The starting design is a minibinder of 64 residues, modelled against a YraN family protein from Moraxella, or possibly one domain of it. Its structures are predictions, and every verdict on binding comes from evaluating a predicted interface, with nothing measured.

The target's sequence: MNDLSQRQCTHKTTHHQADNKKSIGDFYEQRARAWAEHSGLELVACNFYAPRLGEIDIIAKQSNTDRFGRTIQTLIFIEVRSRKLGQFTNSIESITPAKQRKIIQTAQYFVAKNPQFEQYDCRFDVIAFDHQEGIENAQWVQAAFLTQW

The binder's starting sequence: MDYSKLSPEELIKKAKEAKEEMDEYGYQFQLNDDKKNFNPEVLISFLKRARKYLKRIEKRYRRQ

The two are predicted to dock like this:
């Protein structure tokens, strides 16, 4: 069965955001998904969970053509972070080596389960939001870390 | 290599050049070059990451 509807990244929470701090995180995950789509990425999965390994907030893909006419296909694993107080400046948010390893292991599990992506190049991004004072600062750190994959 | 000595205009120019090179290899990175909210640390971080990624790509192309 080819059911793409099972991979849609839609999430409707019935609780109003003022009453539930979990809904604040859902709000920024929705914002990150919208941003990824408006930037031309195709969403593949949301909140992908690998048992005993970890979770990836957004998995997206992109297909482009290089200057030689070759098709370049990229699978992009995105971690969404939200913080109070904007500490984005000199400290562009980096993920600890331990967290990086978990994300990489979870991504490898995803590719193992989805062999259609086996030949894709992989990229690991971070989307970070500052949600203090009603003013939103957002930063998309593309290729935030590399793997030797 | 020492981006901290570049003027804002030079940093923006180099960031645009790096993005154009990524586009030629088929890797579209987002670059905000809005001078109203210029932040040299953000541009320098982008340049460092873009150059590391390009080096990886170019290594693959040399192996053909």
């Amino acid at each position: 069965m080819n059911d793409l509807s099972q991979r849609q990244c839609t999430h409707k929470t019935t609780h109003h955001q003022a009453d539930n701090k979990k809904s604040i995180g859902d709000f920024y995950e929705q914002r990150a998904r919208a941003w990824a789509e408006h930037s031309g990425l195709e969403l593949v999965a949301c909140n992908f969970y690998a048992p005993r390994l970890g979770e990836i907030d957004i998995i997206a893909k992109q297909s482009n053509t290089d200057r030689f006419g070759r098709t370049i296909q990229t699978l992009i694993f995105i971690e969404v972070r939200s913080r109070k107080l904007g500490q984005f400046t000199n400290s562009i948010e980096s993920i600890t080596p331990a967290k990086q390893r978990k994300i990489i292991q979870t991504a490898q599990y995803f590719v193992a389960k989805n062999p259609q992506f086996e030949q894709y190049d992989c990229r690991f991004d971070v989307i970070a939001f500052d949600h203090q004072e009603g003013i939103e600062n957002a930063q998309w750190v593309q290729a935030a870390f590399l793997t030797q994959w | 290599m020492d981006y901290s000595k570049l003027s804002p205009e030079e940093l923006i120019k180099k960031a645009k050049e790096a993005k154009e090179e990524m586009d030629e290899y088929g890797y579209q990175f987002q670059l905000n070059d809005d001078k109203k909210n210029f932040n040299p640390e953000v541009l320098i971080s982008f340049l460092k990451r873009a150059r590391k990624y390009l080096k990886r790509i170019e290594k693959r192309y040399r192996r053909q």

The binder meets the target with two helices and the loop between them. At the end of the first helix, Glu24 pairs with the target's Arg67. The loop, from Gly26 to Gln30, lies across target strands and their adjoining loops, reaching Asn64, Ile72, Asp121, Arg123 and Gln142. The second helix brings Arg49 to the target's Val141 and Gln142, sets Tyr53 against Arg123, Ala143 and Leu146, and offers Arg56 and Arg60 to Asp121. This is our working design, and each round is made from it and compared with it until something better takes its place.

We begin with Y25E, in the first helix, where the tyrosine only grazes the target's Asp66, Arg67 and Ile72. The substitution is predicted to be harmless, with no real gain. Glu25 forms a salt bridge with Arg67 and the binder's Tyr61 settles against Arg70, while Arg56 loses its bridge to Asp121. These changes may simply cancel, and we keep the tyrosine.

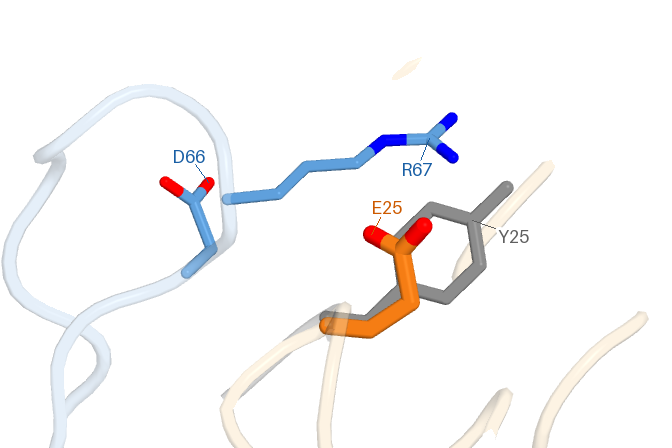
Y25E beside the target's Asp66 and Arg67, with the old side chain in gray, the new one in orange and target residues in blue. In every panel, a dashed line is a polar contact in that particular model; some don't hold up in repeat predictions, and the text doesn't count them.

Round two tries G26Q in the loop, where the glycine's backbone hydrogen-bonds to the target's Asn64. This is predicted to diminish binding sharply, and the variant cannot be placed reliably on the target. Glycine allows close approaches and backbone angles that other residues find difficult, and this spot probably needs one or both. Gly26 stays.

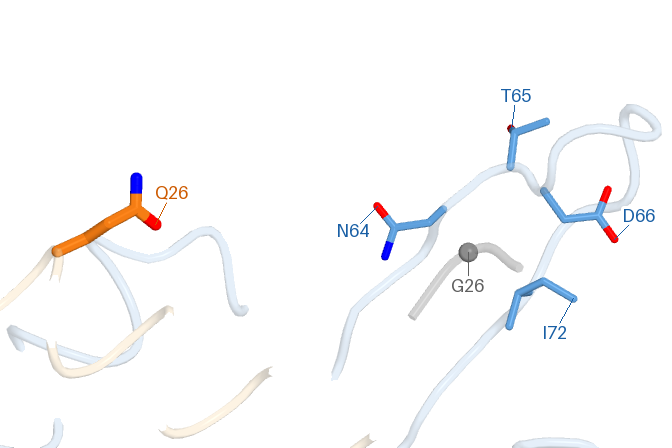
G26Q, with the variant laid onto the earlier design's pose, near the target's Asn64, Thr65, Asp66 and Ile72.

Next comes E21L, at a glutamate in the first helix that has no lasting contact with the target. Predicted binding is essentially unchanged. The leucine finds no partner either, so its hydrophobic surface apparently has nothing to bury against. The salt bridge from the binder's Arg56 to Asp121 disappears again without evident cost, and we leave the working design alone.

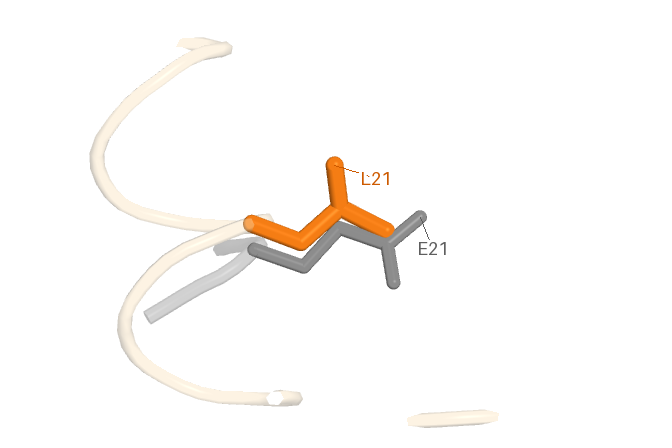
E21L, with no target residue close enough to be drawn.

Round four returns to the loop with F29I. The phenylalanine rests against the target's Arg123, Gln142 and Ala143. The substitution is predicted to be harmful, and the pose becomes uncertain. Isoleucine is also hydrophobic, but it is shorter and branches near the backbone, so it probably cannot reproduce the fit of a flat ring. We keep Phe29.

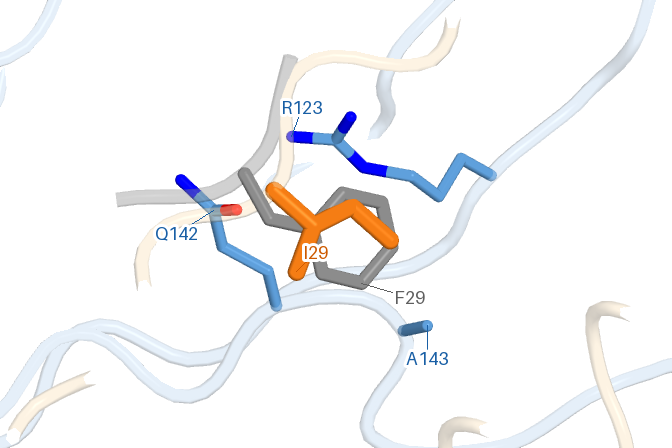
F29I among the target's Arg123, Gln142 and Ala143.

With E24N we change a glutamate that holds the target's Arg67 through a salt bridge, close packing and a hydrogen bond between the backbones. The change is predicted to be harmless, though no better, and is not adopted. Asparagine retains the packing and the backbone bond while giving up the salt bridge, which suggests that the charge contributes little.

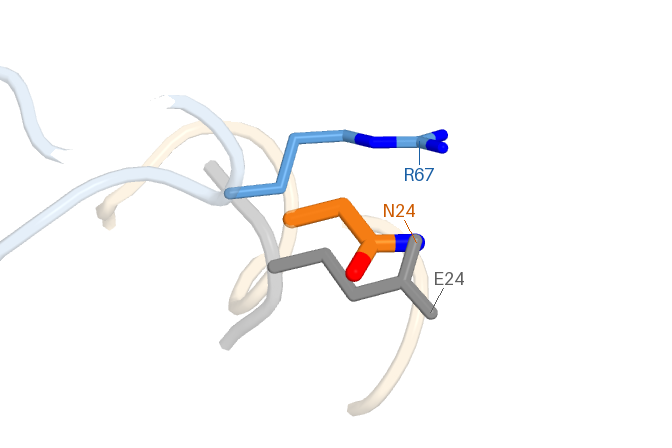
E24N next to the target's Arg67.

Round six combines Y25S and R60N. Tyr25 has only its light contacts around the target's Arg67, while Arg60, in the second helix, forms a salt bridge with Asp121. Together they are predicted to diminish binding, and no dependable pose emerges. Since position 25 tolerated glutamate, the lost positive charge near Asp121 is the likelier cause, but this round cannot separate the two. Neither is kept.

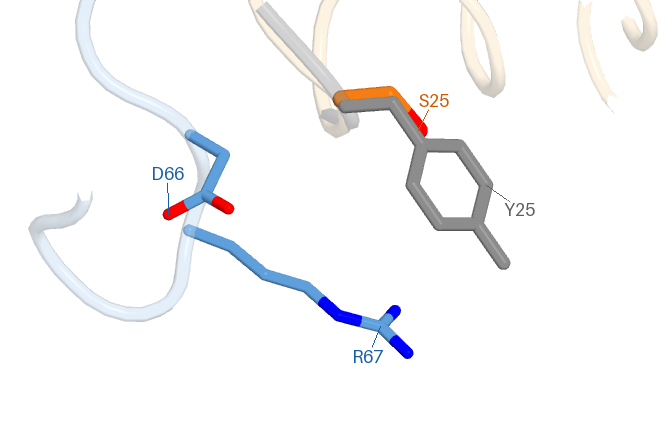
Y25S near the target's Asp66 and Arg67.

Another pair follows, E24G and Y53K. Glu24 is the partner of the target's Arg67, and Tyr53 hydrogen-bonds to Asp121 while lying against Arg123, Ala143 and Leu146. The pair is predicted to be very harmful, leaving the binder without a settled position, and we discard it. A lysine at 53 would replace a broad ring with a flexible positive chain beside Arg123. That could explain the loss, although the glycine may also contribute.

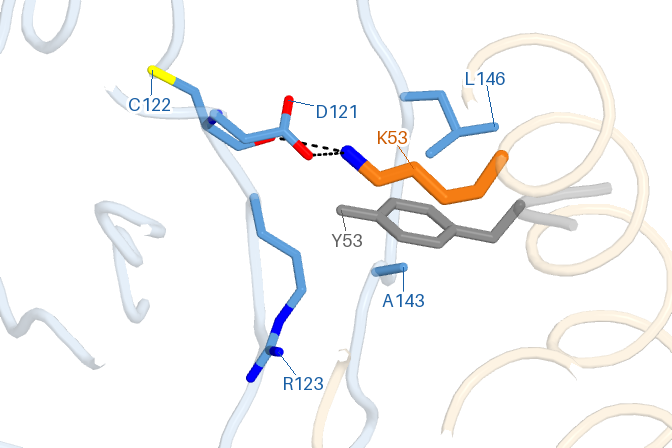
Y53K with the target's Asp121, Cys122, Arg123, Ala143 and Leu146.

Round eight is S45M, in the second helix, where the serine touches the target's Ile92. Methionine here is predicted to diminish binding, and the model offers no trustworthy arrangement of the complex. A hydrophobic side chain might seem a natural partner for isoleucine, but there may be too little room for one this long. Ser45 remains.

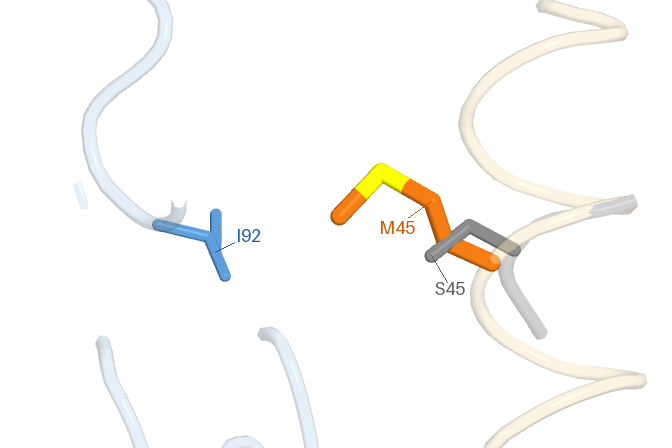
S45M beside the target's Ile92.

Now we try F29Y, adding a hydroxyl to the ring that lies on the target's Arg123, Gln142 and Ala143. It is predicted to be strongly harmful, again with no reliable pose, so phenylalanine stays. The hydroxyl may clash, or be buried without a partner. Together with the isoleucine result, this suggests a site closely fitted to phenylalanine, where being hydrophobic or aromatic is not enough.

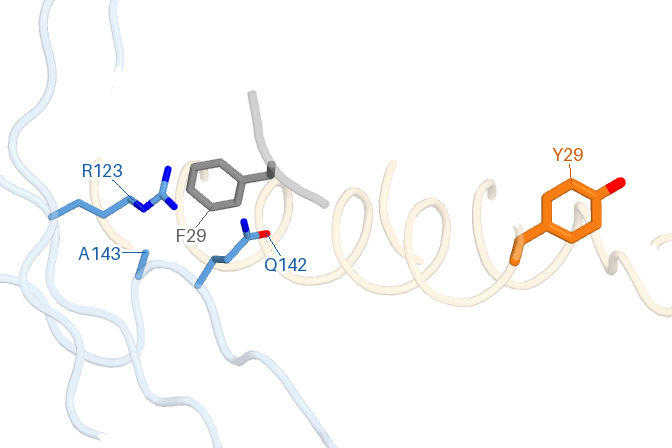
F29Y, with the variant laid onto the earlier design's pose, against the target's Arg123, Gln142 and Ala143.

Round ten makes A50V, at an alanine in the second helix with no persistent target contact. The substitution is predicted to boost binding, and it enters the working design. Valine does not engage the target either, so the contacts do not explain the gain. Better packing within the binder is one possibility.

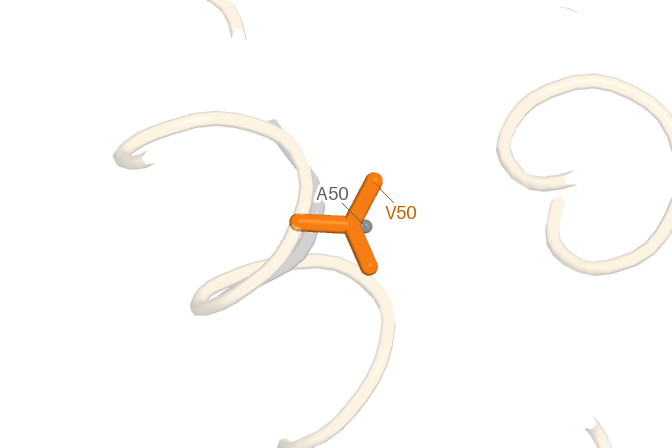
A50V, with no target residue near enough to be shown.

Farther along that helix comes Y61R. In the current model, the tyrosine hydrogen-bonds to the target's Asp66 and Arg70 and leans on Arg70. Arginine is predicted to be helpful, and we carry it forward. It forms a salt bridge with Asp121, while the binder's Tyr53 gains a hydrogen bond to the backbone of Cys122 and Ile57 closes against Asp121. The added positive charge plausibly draws the helix more snugly onto this acidic spot.

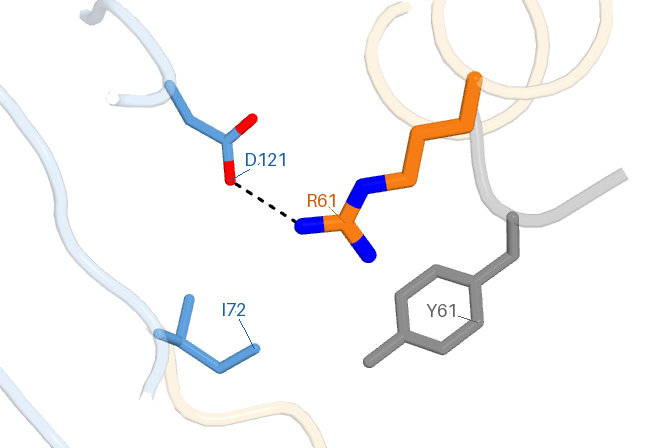
Y61R, with the old binder laid onto the new pose, near the target's Ile72 and Asp121.

Round twelve tests E24G alone, removing the side chain that lies along the target's Arg67 and pairs with its charge. This is predicted to boost binding, so Gly24 joins the working design. Only the hydrogen bond between backbones remains. As with asparagine, the salt bridge seems dispensable, and glycine may let the end of the helix turn more comfortably into the loop. This also points to Y53K as the main problem in round seven, though the surrounding design has since changed.

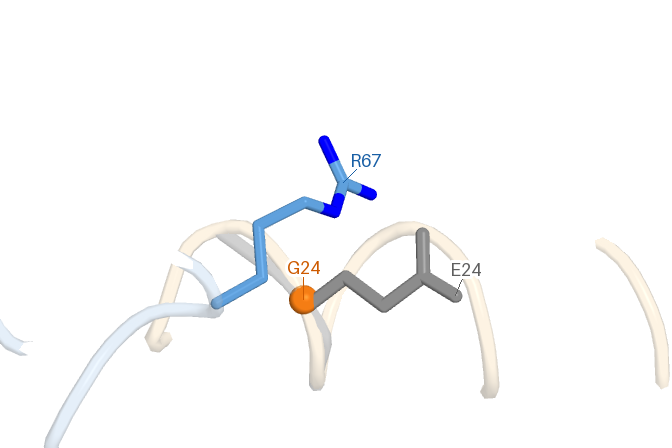
E24G beside the target's Arg67.

We turn to K52S in the second helix, where the lysine now only brushes the target's Leu146. The effect on predicted binding is neutral. Serine makes similarly faint contact, so neither length nor charge appears to matter much at this edge. The working design keeps its lysine.

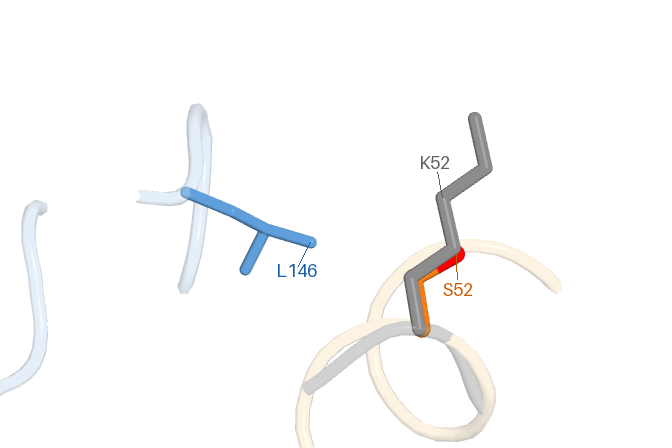
K52S near the target's Leu146.

Round fourteen pairs M22S with Q30N. Met22, in the first helix, has no regular contact with the target, while Gln30, in the loop, rests on the target's Gln142 and hydrogen-bonds to it through the backbone. The combination is predicted to be helpful, and both substitutions are kept. Ser22 stays clear of the target and Asn30 preserves the same interactions with Gln142. The contacts therefore offer no explanation, and we cannot credit either substitution separately.

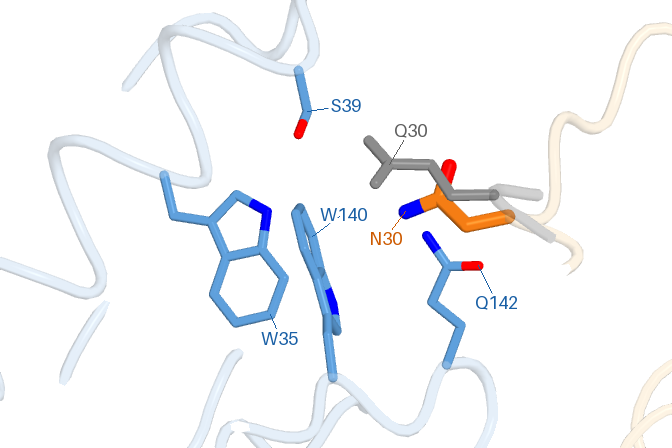
Q30N with the target's Trp35, Ser39, Trp140 and Gln142.

Then R61E reverses the charge of a residue that forms a salt bridge with the target's Asp121. It is predicted to diminish binding, so Arg61 stays. The glutamate finds no stable partner, and the binder's Tyr53 loses touch with Leu146. With arginine ahead of both tyrosine and glutamate, a positive charge facing Asp121 looks like what this position rewards.

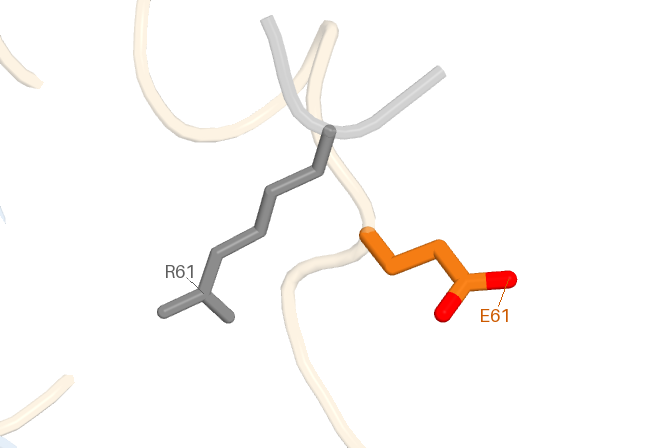
R61E, with the old binder laid onto the new pose and no target residue close enough to be drawn.

Round sixteen is Y27V, in the loop. The tyrosine lies against the target's Ile72 and Asp121 and hydrogen-bonds to Asp121. Valine is predicted to be severely harmful, and we do not keep it. It makes only glancing contact with Gln62, Ile72 and Arg123, and the binder's Gln28 and Asn30 lose their packing against Asn64 and Gln142. Lys52 and Arg56 gain contacts around Leu146 and Thr147, but these do not compensate. The tyrosine's reach and hydroxyl probably help seat the whole loop.

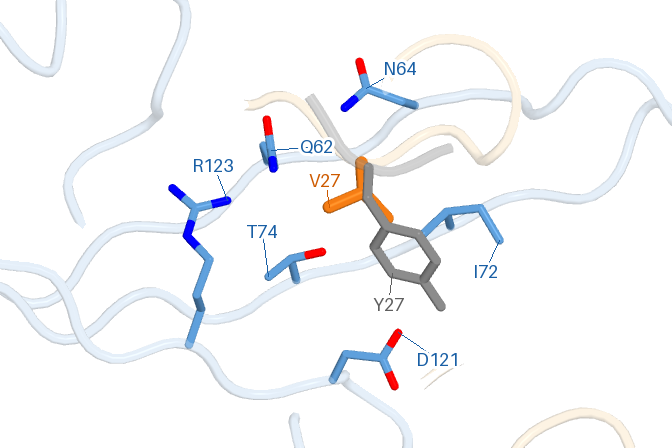
Y27V among the target's Gln62, Asn64, Ile72, Thr74, Asp121 and Arg123.

The best design overall is the one from round fourteen, carrying M22S, E24G, Q30N, A50V and Y61R. It is predicted to bind far better than the start, and its interface is modelled with confidence.

Its sequence: MDYSKLSPEELIKKAKEAKEESDGYGYQFNLNDDKKNFNPEVLISFLKRVRKYLKRIEKRRRRQ

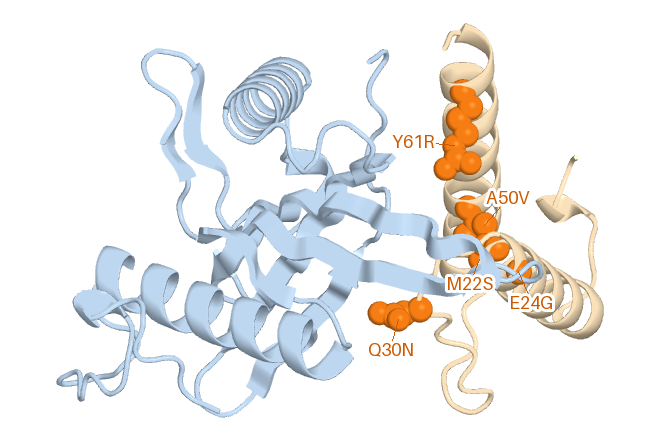
The whole final complex, with the target in pale blue, the binder in pale orange and side chains that differ from the start as orange spheres.

So what does this target want? The predictions favor a closely fitted binder loop, with glycine at 26 beside the target's Asn64, tyrosine at 27 reaching Ile72 and Asp121, and phenylalanine at 29 against Arg123, Gln142 and Ala143. Backbone hydrogen bonds flank these, from Gly24 to Arg67 and from Asn30 to Gln142, and position 24 needs no acidic side chain.

On the second helix, they favor positive charge toward the target's Asp121, supplied by Arg61 and probably Arg60, and a ring at 53 lying on Arg123, Ala143 and Leu146, although positions 53 and 60 were changed only in pairs. Arg49 and Arg56 bond to the target's backbone but were never varied. Valine at 50 helps without direct contact, while positions 21, 25 and 52 tolerate some change. The predictions argue against adding bulk at 26 or 45, shrinking Tyr27, altering the ring at 29 even by a hydroxyl, and placing a negative charge at 61.